Q: The target is a putative homing endonuclease from Candidatus Woesebacteria bacterium RBG_13_36_22.

Target sequence: MKIDRAKVYDKYGGHCAYCGVIITIKQMQVDHLWPLCLSYRLPEVNLNRSENLMPSCRKCNNHKHRMQLEMWRSELALQVTRLRKNTQFDRALRFGQVKITECRIVFYFESVIGV

Starting minibinder: MSKKKKLSKEEKKELKKIIQKLFDIYMKLQSEQLKVIKKFKKKAKKNGKLSKKDKEEAKAILEVFNAEIRVLDLAMQNLEYEIYPDQ

Predicted starting complex, target first:
Amino acid sequence: MKIDRAKVYDKYGGHCAYCGVIITIKQMQVDHLWPLCLSYRLPEVNLNRSENLMPSCRKCNNHKHRMQLEMWRSELALQVTRLRKNTQFDRALRFGQVKITECRIVFYFESVIGV
Amino acid sequence: MSKKKKLSKEEKKELKKIIQKLFDIYMKLQSEQLKVIKKFKKKAKKNGKLSKKDKEEAKAILEVFNAEIRVLDLAMQNLEYEIYPDQ
């Protein structure tokens, strides 16, 4: 199954589907929204169809790896909790150098934010 | 289907067919959501920005798509677990 990288790139106007950072087509990673590791268990499902192919920056692709989207959203939601255990980060919070914003994790492809 | 009952080969095959149908719906919703995203982004470029009313409309529409897609994602995960409970 041949993946058309140009079509994937154009889906979100040259932005990473997840974090929204602008990427070049050479920088783009093609991510399977429903991950490929499941194709072995569900061989009748065509995971290479265009609807399942997302343009991603390397950082998002690496962190999401083979997680299903909702599993990855949960991991992202825990990042600040984990950072607060770091002594340097906690000190920066106490001295007002950093402020925590509580928000839901919303991906670029899920909203019109960042137009 | 009860989690205490061992699924037969035929029952697993039928559940996989159901997952295939759910995946097709999931993909259709992703395609329709993309169309909505492109519609509002085109409107923003034409008008220079999205109005407050347009932002609220887009949010309402996309929240429905996001909820439907999330339910399908979880439903497929649950059915997959019924077939492969050790995962």

A: All structures and binding outcomes here are computed predictions, not measurements.

Q: What is the expected effect of L62R and D73K on binding?

A: They are expected to diminish it greatly. Binder Leu62 rests against target Ser111, and binder Asp73 against target Trp34 and Glu70. With both positions positively charged, no reliable pose emerges, so contacts cannot explain the loss.

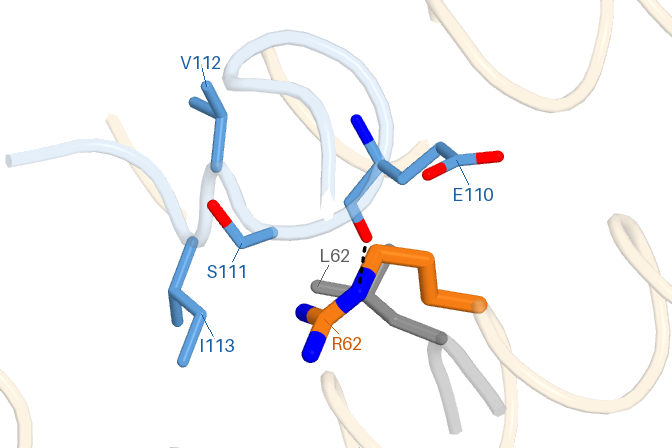
L62R near target Glu110 to Ile113, with the old side chain gray, the new one orange and target residues blue. The close-ups each come from a single predicted structure, whose polar contacts are dashed; some don't hold up in repeat predictions, and the text doesn't count them.

Q: Are I37Q and R70K tolerated without loss of affinity?

A: Yes, predicted affinity even improves. Ile37 lies against target Phe109, whereas Gln37 meets target Tyr12 and hydrogen-bonds to the backbone of Tyr108 and Ser111. Lys70 gives up arginine's salt bridge to target Glu70 but escapes the nearby positive charges of target Arg73 and Arg104. Either change could help, and both enter the working design.

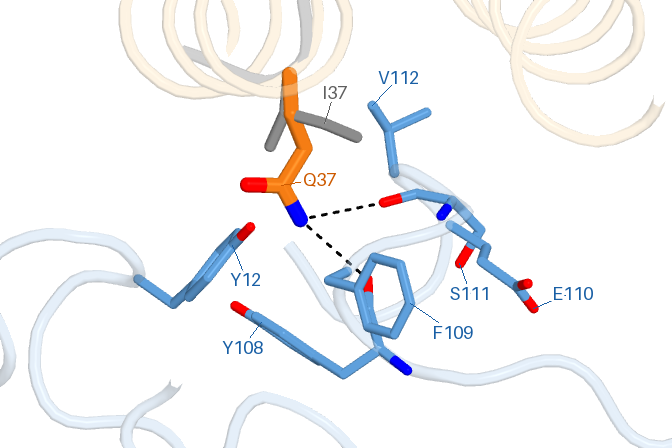
I37Q beside target Tyr12 and Tyr108 to Val112.

Q: How would Q20N and L62E change the interaction?

A: They would weaken it, the predictions say. The shorter Asn20 loses glutamine's hydrogen bond to the target's Glu44 backbone and only grazes Glu44 and Val45. Glu62 adds a bond to the target's Val112 backbone, apparently without compensating.

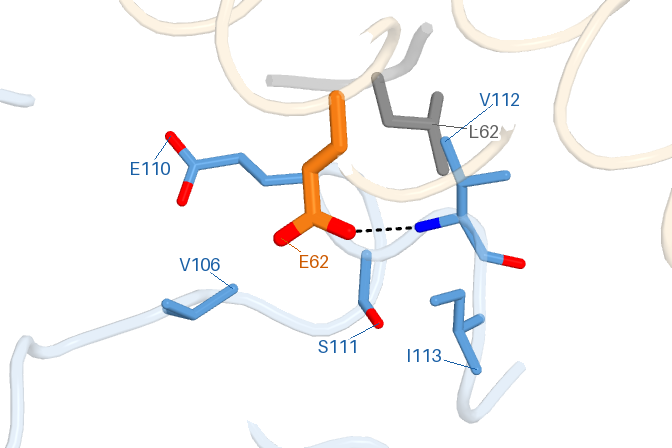
L62E beside target Glu110 to Ile113.

Q: Do D24N and Q77T compromise binding relative to the working design?

A: No, they are a predicted improvement, and both stay. Asn24 turns a salt bridge with target Arg49 into a hydrogen bond. Thr77 trades a hydrogen bond to target Gln68 for contact with Met71, which may suit its methyl group. Binder Gln37 also switches backbone partners, so the source of the gain is unclear.

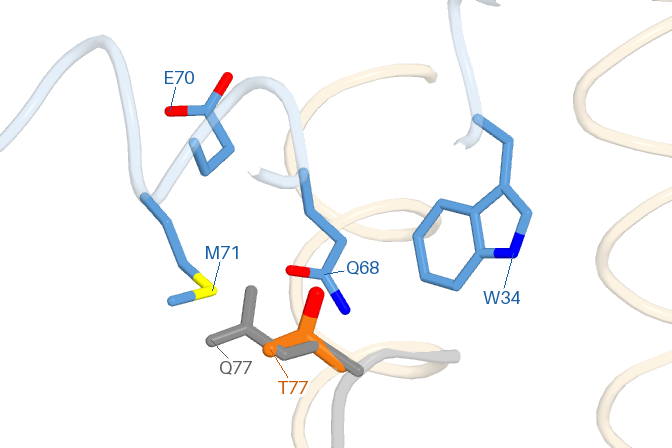
Q77T near target Trp34, Gln68, Glu70 and Met71.

Q: Evaluate F23M and N24M against the working design.

A: This version probably underperforms it in predicted binding. Phe23 fits among target Trp34, Leu47, Arg49 and Asn52; flexible Met23 loses the last two and reaches Leu42 and Val45. Met24 also touches target Val45 but forfeits the Arg49 hydrogen bond. Releasing Arg49 from both positions may be the cost.

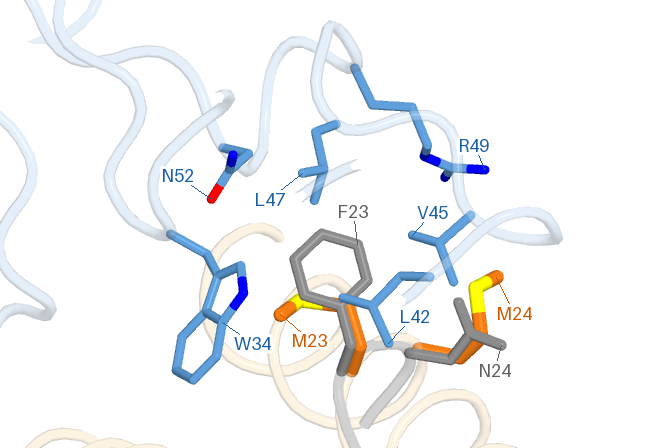
F23M and N24M near target Trp34, Val45, Leu47 and Arg49.

Q: Does the version with N24Q and Y26F bind better?

A: No, predicted binding declines. Phe26 keeps tyrosine's contacts with target Leu33 and Trp34, but the longer Gln24 loses the bond to target Arg49, as binder Phe23 loses touch with it too. That again suggests Arg49 matters.

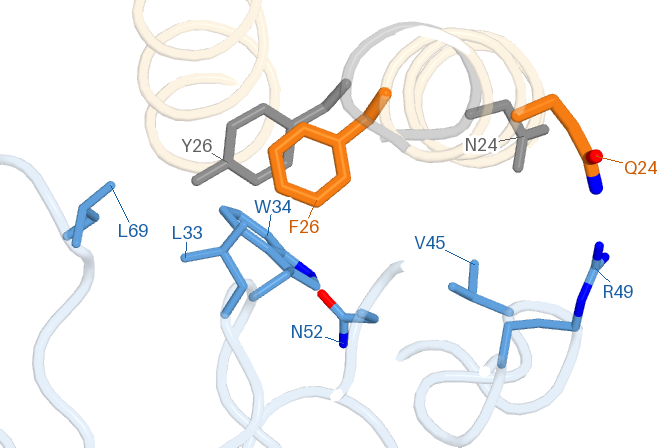
Y26F and N24Q near target Leu33, Trp34 and Arg49.

Q: What should Q20P, F23I, Q37M and T77A do to binding?

A: They are expected to diminish it sharply. Ile23 exchanges the ring's broad contacts for target Val45 alone. Met37 loses glutamine's backbone hydrogen bonds, and Ala77 no longer reaches target Met71. Pro20 still touches target Glu44 but may distort the first helix. Any of these could contribute.

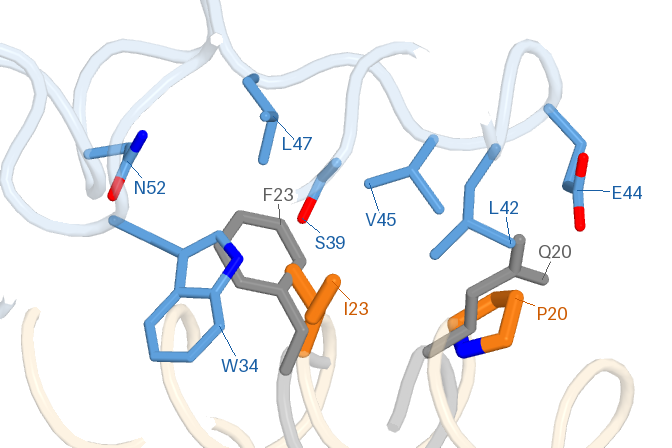
F23I and Q20P near target Trp34, Glu44, Val45 and Leu47.

Q: Are E80Y and I83A tolerated?

A: Yes, with predicted affinity about unchanged. Tyr80 swaps a hydrogen bond to target Gln68 for contact with Leu38, Arg41 and Leu42, seemingly an even trade. Binder position 83 has no lasting contact either way. Neither replacement is kept.

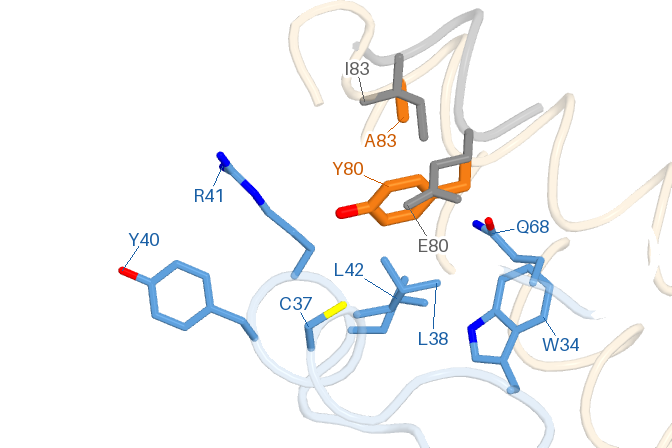
E80Y near target Leu38, Arg41, Leu42 and Gln68.

Q: How would Y26W and D73Y alter the interaction?

A: They would weaken it greatly in the model. Trp26 adds contact with target Asn52. Tyr73 loses aspartate's bond to the target's Glu70 backbone, bonding to those of Leu33 and Leu69 instead. Meanwhile binder Phe23 and Asn24 let go of target Arg49, so the bulkier rings may displace their neighbours.

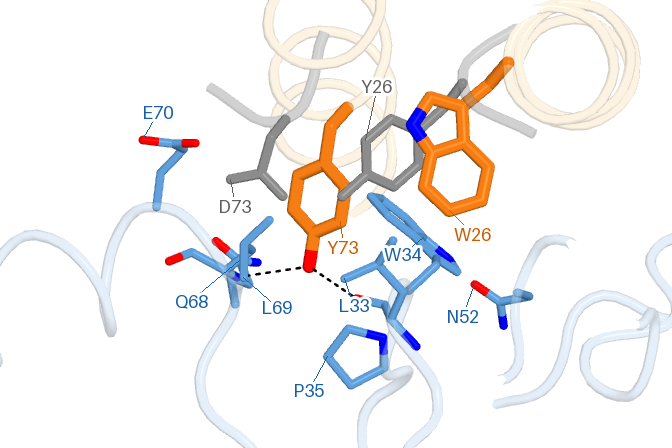
D73Y and Y26W near target Leu33, Trp34, Asn52 and Leu69.

Q: Do L34N and A58Q compromise binding?

A: Yes, severely, according to the prediction. Leu34 nestles against target Lys11 and Tyr12, while the polar Asn34 holds neither. Gln58 touches target Ile113 as alanine does. Lost hydrophobic contact is a plausible cause, though the larger glutamine may also crowd the interface.

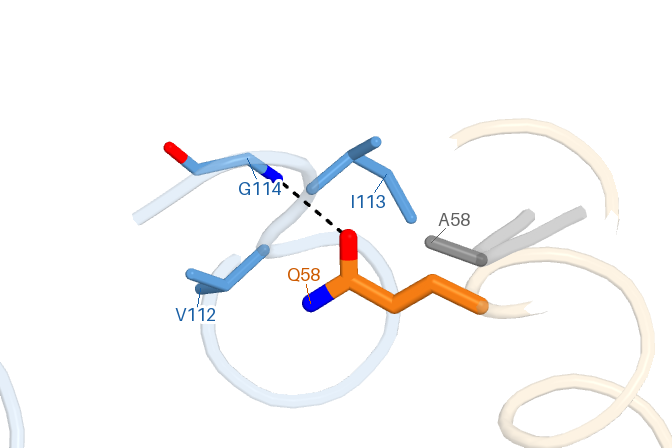
A58Q beside target Val112, Ile113 and Gly114.

Q: How do L50V, K55E, K70R and M76A compare with the working design?

A: They probably fall far below it in predicted binding. Positions 50 and 55 only brush target Ile113, before and after. Arg70 regains the salt bridge to target Glu70 but again approaches the like-charged Arg73. Ala76 still meets target Trp34, with less surface than methionine. Repulsion and reduced burial are both possible causes.

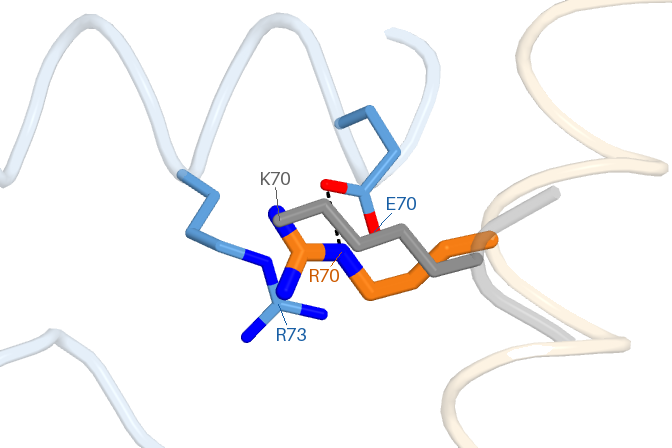
K70R beside target Glu70 and Arg73.

Q: Is binding improved with L62I and Y84F?

A: No, predicted binding is on a par. Ile62 settles against target Val112, where leucine only skims the loop, and position 84 has no stable contact with either ring. These conservative replacements are not carried forward.

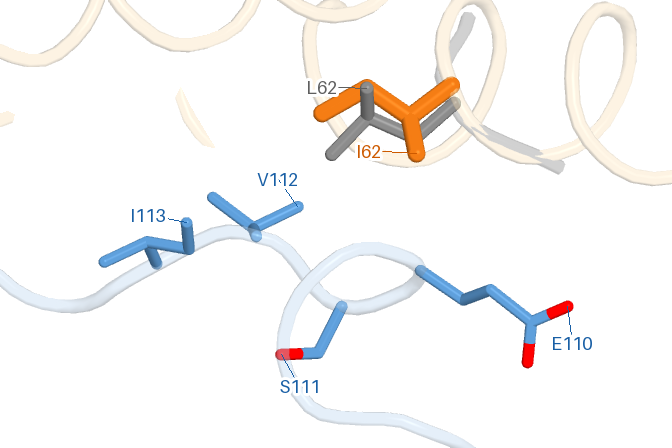
L62I beside target Glu110 to Ile113.

Q: What effect is expected from F40L, K55M, Y84I and Q87E?

A: Essentially none. Leu40 and Met55 meet target Val112 in place of Ile113, while positions 84 and 87 stay free. The pose shifts, bringing binder Tyr26 to target Glu51 but breaking the bond from binder Asn24 to target Arg49. These changes may cancel, and the working design stands.

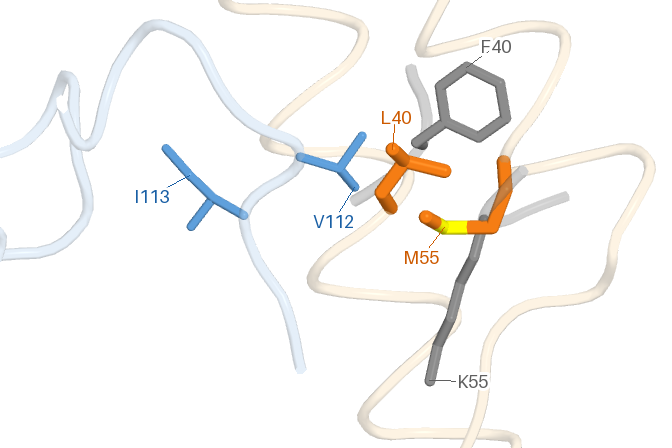
F40L and K55M near target Val112 and Ile113.

Q: Can M27S and M76F be made without losing affinity?

A: No, much predicted affinity is lost. Met27 spans target Arg49, Glu51 and Asn52, but little Ser27 reaches only Glu51. Phe76 retains methionine's contact with target Trp34. A gap at 27 may be responsible, though the ring at 76 cannot be ruled out.

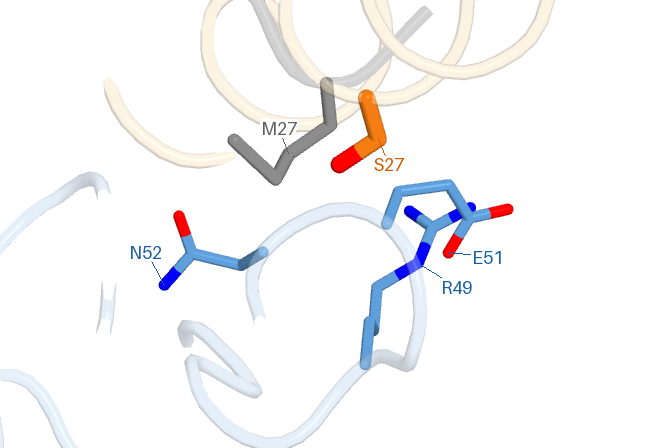
M27S beside target Arg49, Glu51 and Asn52.

Q: How would Q20K, Q30I, K55R and Y81Q change the interaction?

A: They would strengthen it, by prediction, and all four join the working design. Lys20 adds a salt bridge to target Glu44 and contact with Val45. Ile30 offers target Leu33 a more hydrophobic partner than glutamine. Arg55 is only marginally in contact, like the lysine before it, and Gln81 drops a faint contact with target Met71. The first two look most useful, but neither is isolated.

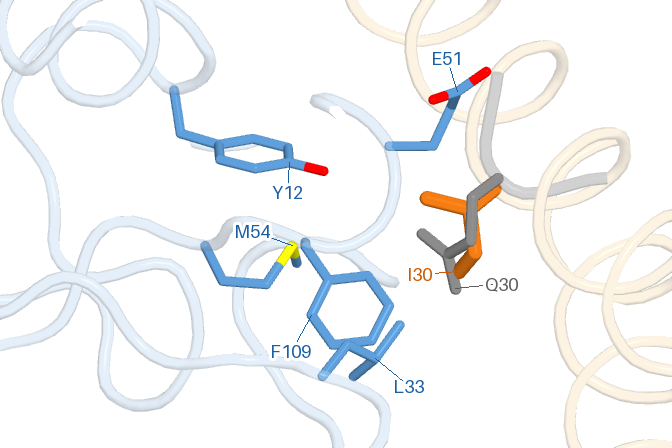
Q30I near target Tyr12, Leu33 and Phe109.

Q: Do Q37N, R55D, T77Y and E80P compromise binding?

A: Yes, the predicted loss is large. The shorter Asn37 keeps the bond to the target's Ser111 backbone but not Phe109. Asp55 loses a faint contact with target Val112, and Tyr77 still meets target Met71. Pro80 loses the salt bridge to target Arg41 and may disrupt the second helix. The pose also shifts, pulling binder Asn66 off target Glu110.

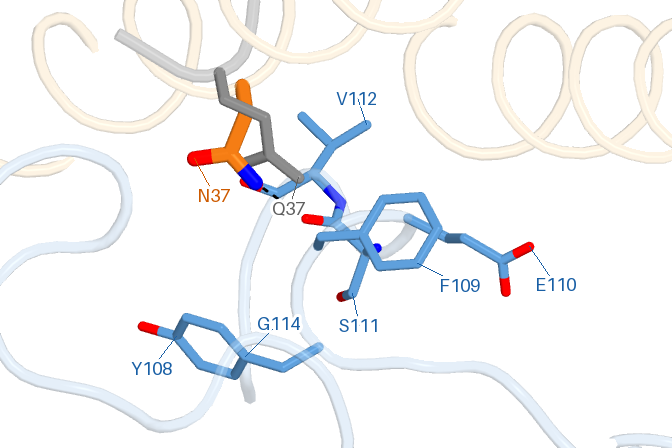
Q37N beside target Tyr108 to Val112.

Q: Evaluate K20F, K41R, R55Y and E80F against the working design.

A: They probably match it in predicted binding, and are not kept. Phe20 and Phe80 give up salt bridges but stay against target Glu44 and Arg41 respectively, with Phe80 adding Leu38 and Leu42. Binder Arg41 gains a bond to the target's Lys11 backbone, and Tyr55 leans more firmly on target Val112. The new contacts may offset the lost charge pairs.

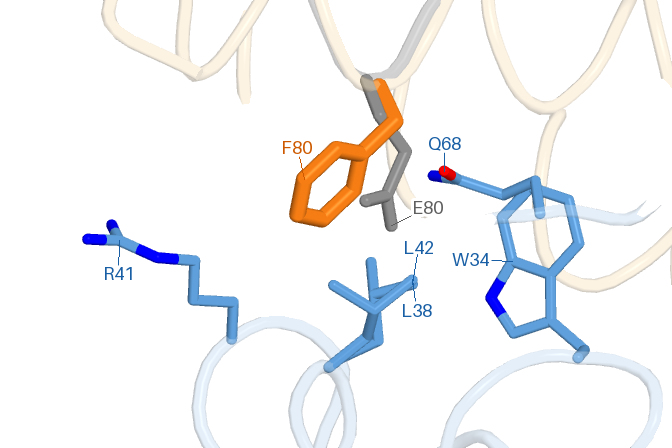
E80F near target Leu38, Arg41 and Leu42.

Q: Which design is best overall?

A: The one carrying Q20K, D24N, Q30I, I37Q, K55R, R70K, Q77T and Y81Q. It is predicted to bind far better than the start, with a confidently modelled interface.

Final sequence: MSKKKKLSKEEKKELKKIIKKLFNIYMKLISEQLKVQKKFKKKAKKNGKLSKKDREEAKAILEVFNAEIKVLDLAMTNLEQEIYPDQ

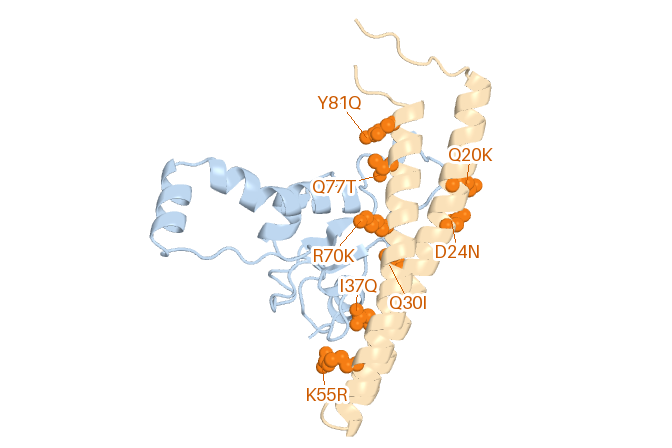
The final complex, with the target pale blue, the binder pale orange and side chains differing from the start as orange spheres.

Q: What does this target want from a binder?

A: Because replacements come in groups, single-position preferences are inferences. On the first helix, the predictions favor Phe23 and Met27 around target Arg49 and Asn52, with Asn24 hydrogen-bonding to Arg49. They favor Tyr26 and Ile30 against target Leu33, Leu34 against target Tyr12, and glutamine's reach at 37 for the target's backbone around Phe109 and Ser111.

On the second helix, they favor leucine or isoleucine at 62 by target Val112, Asn66 bonding to the target's Glu110 backbone, Lys70 and Asp73 by target Glu70, Met76 on target Trp34 and Thr77 on target Met71. Positions 20 and 80 accept either a complementary charge or an aromatic ring, and the binder's tail is permissive.

The predictions argue against helical prolines, charge at 62, arginine at 70, smaller side chains at 23, 27 or 34, and extra bulk at 26 and 73 together.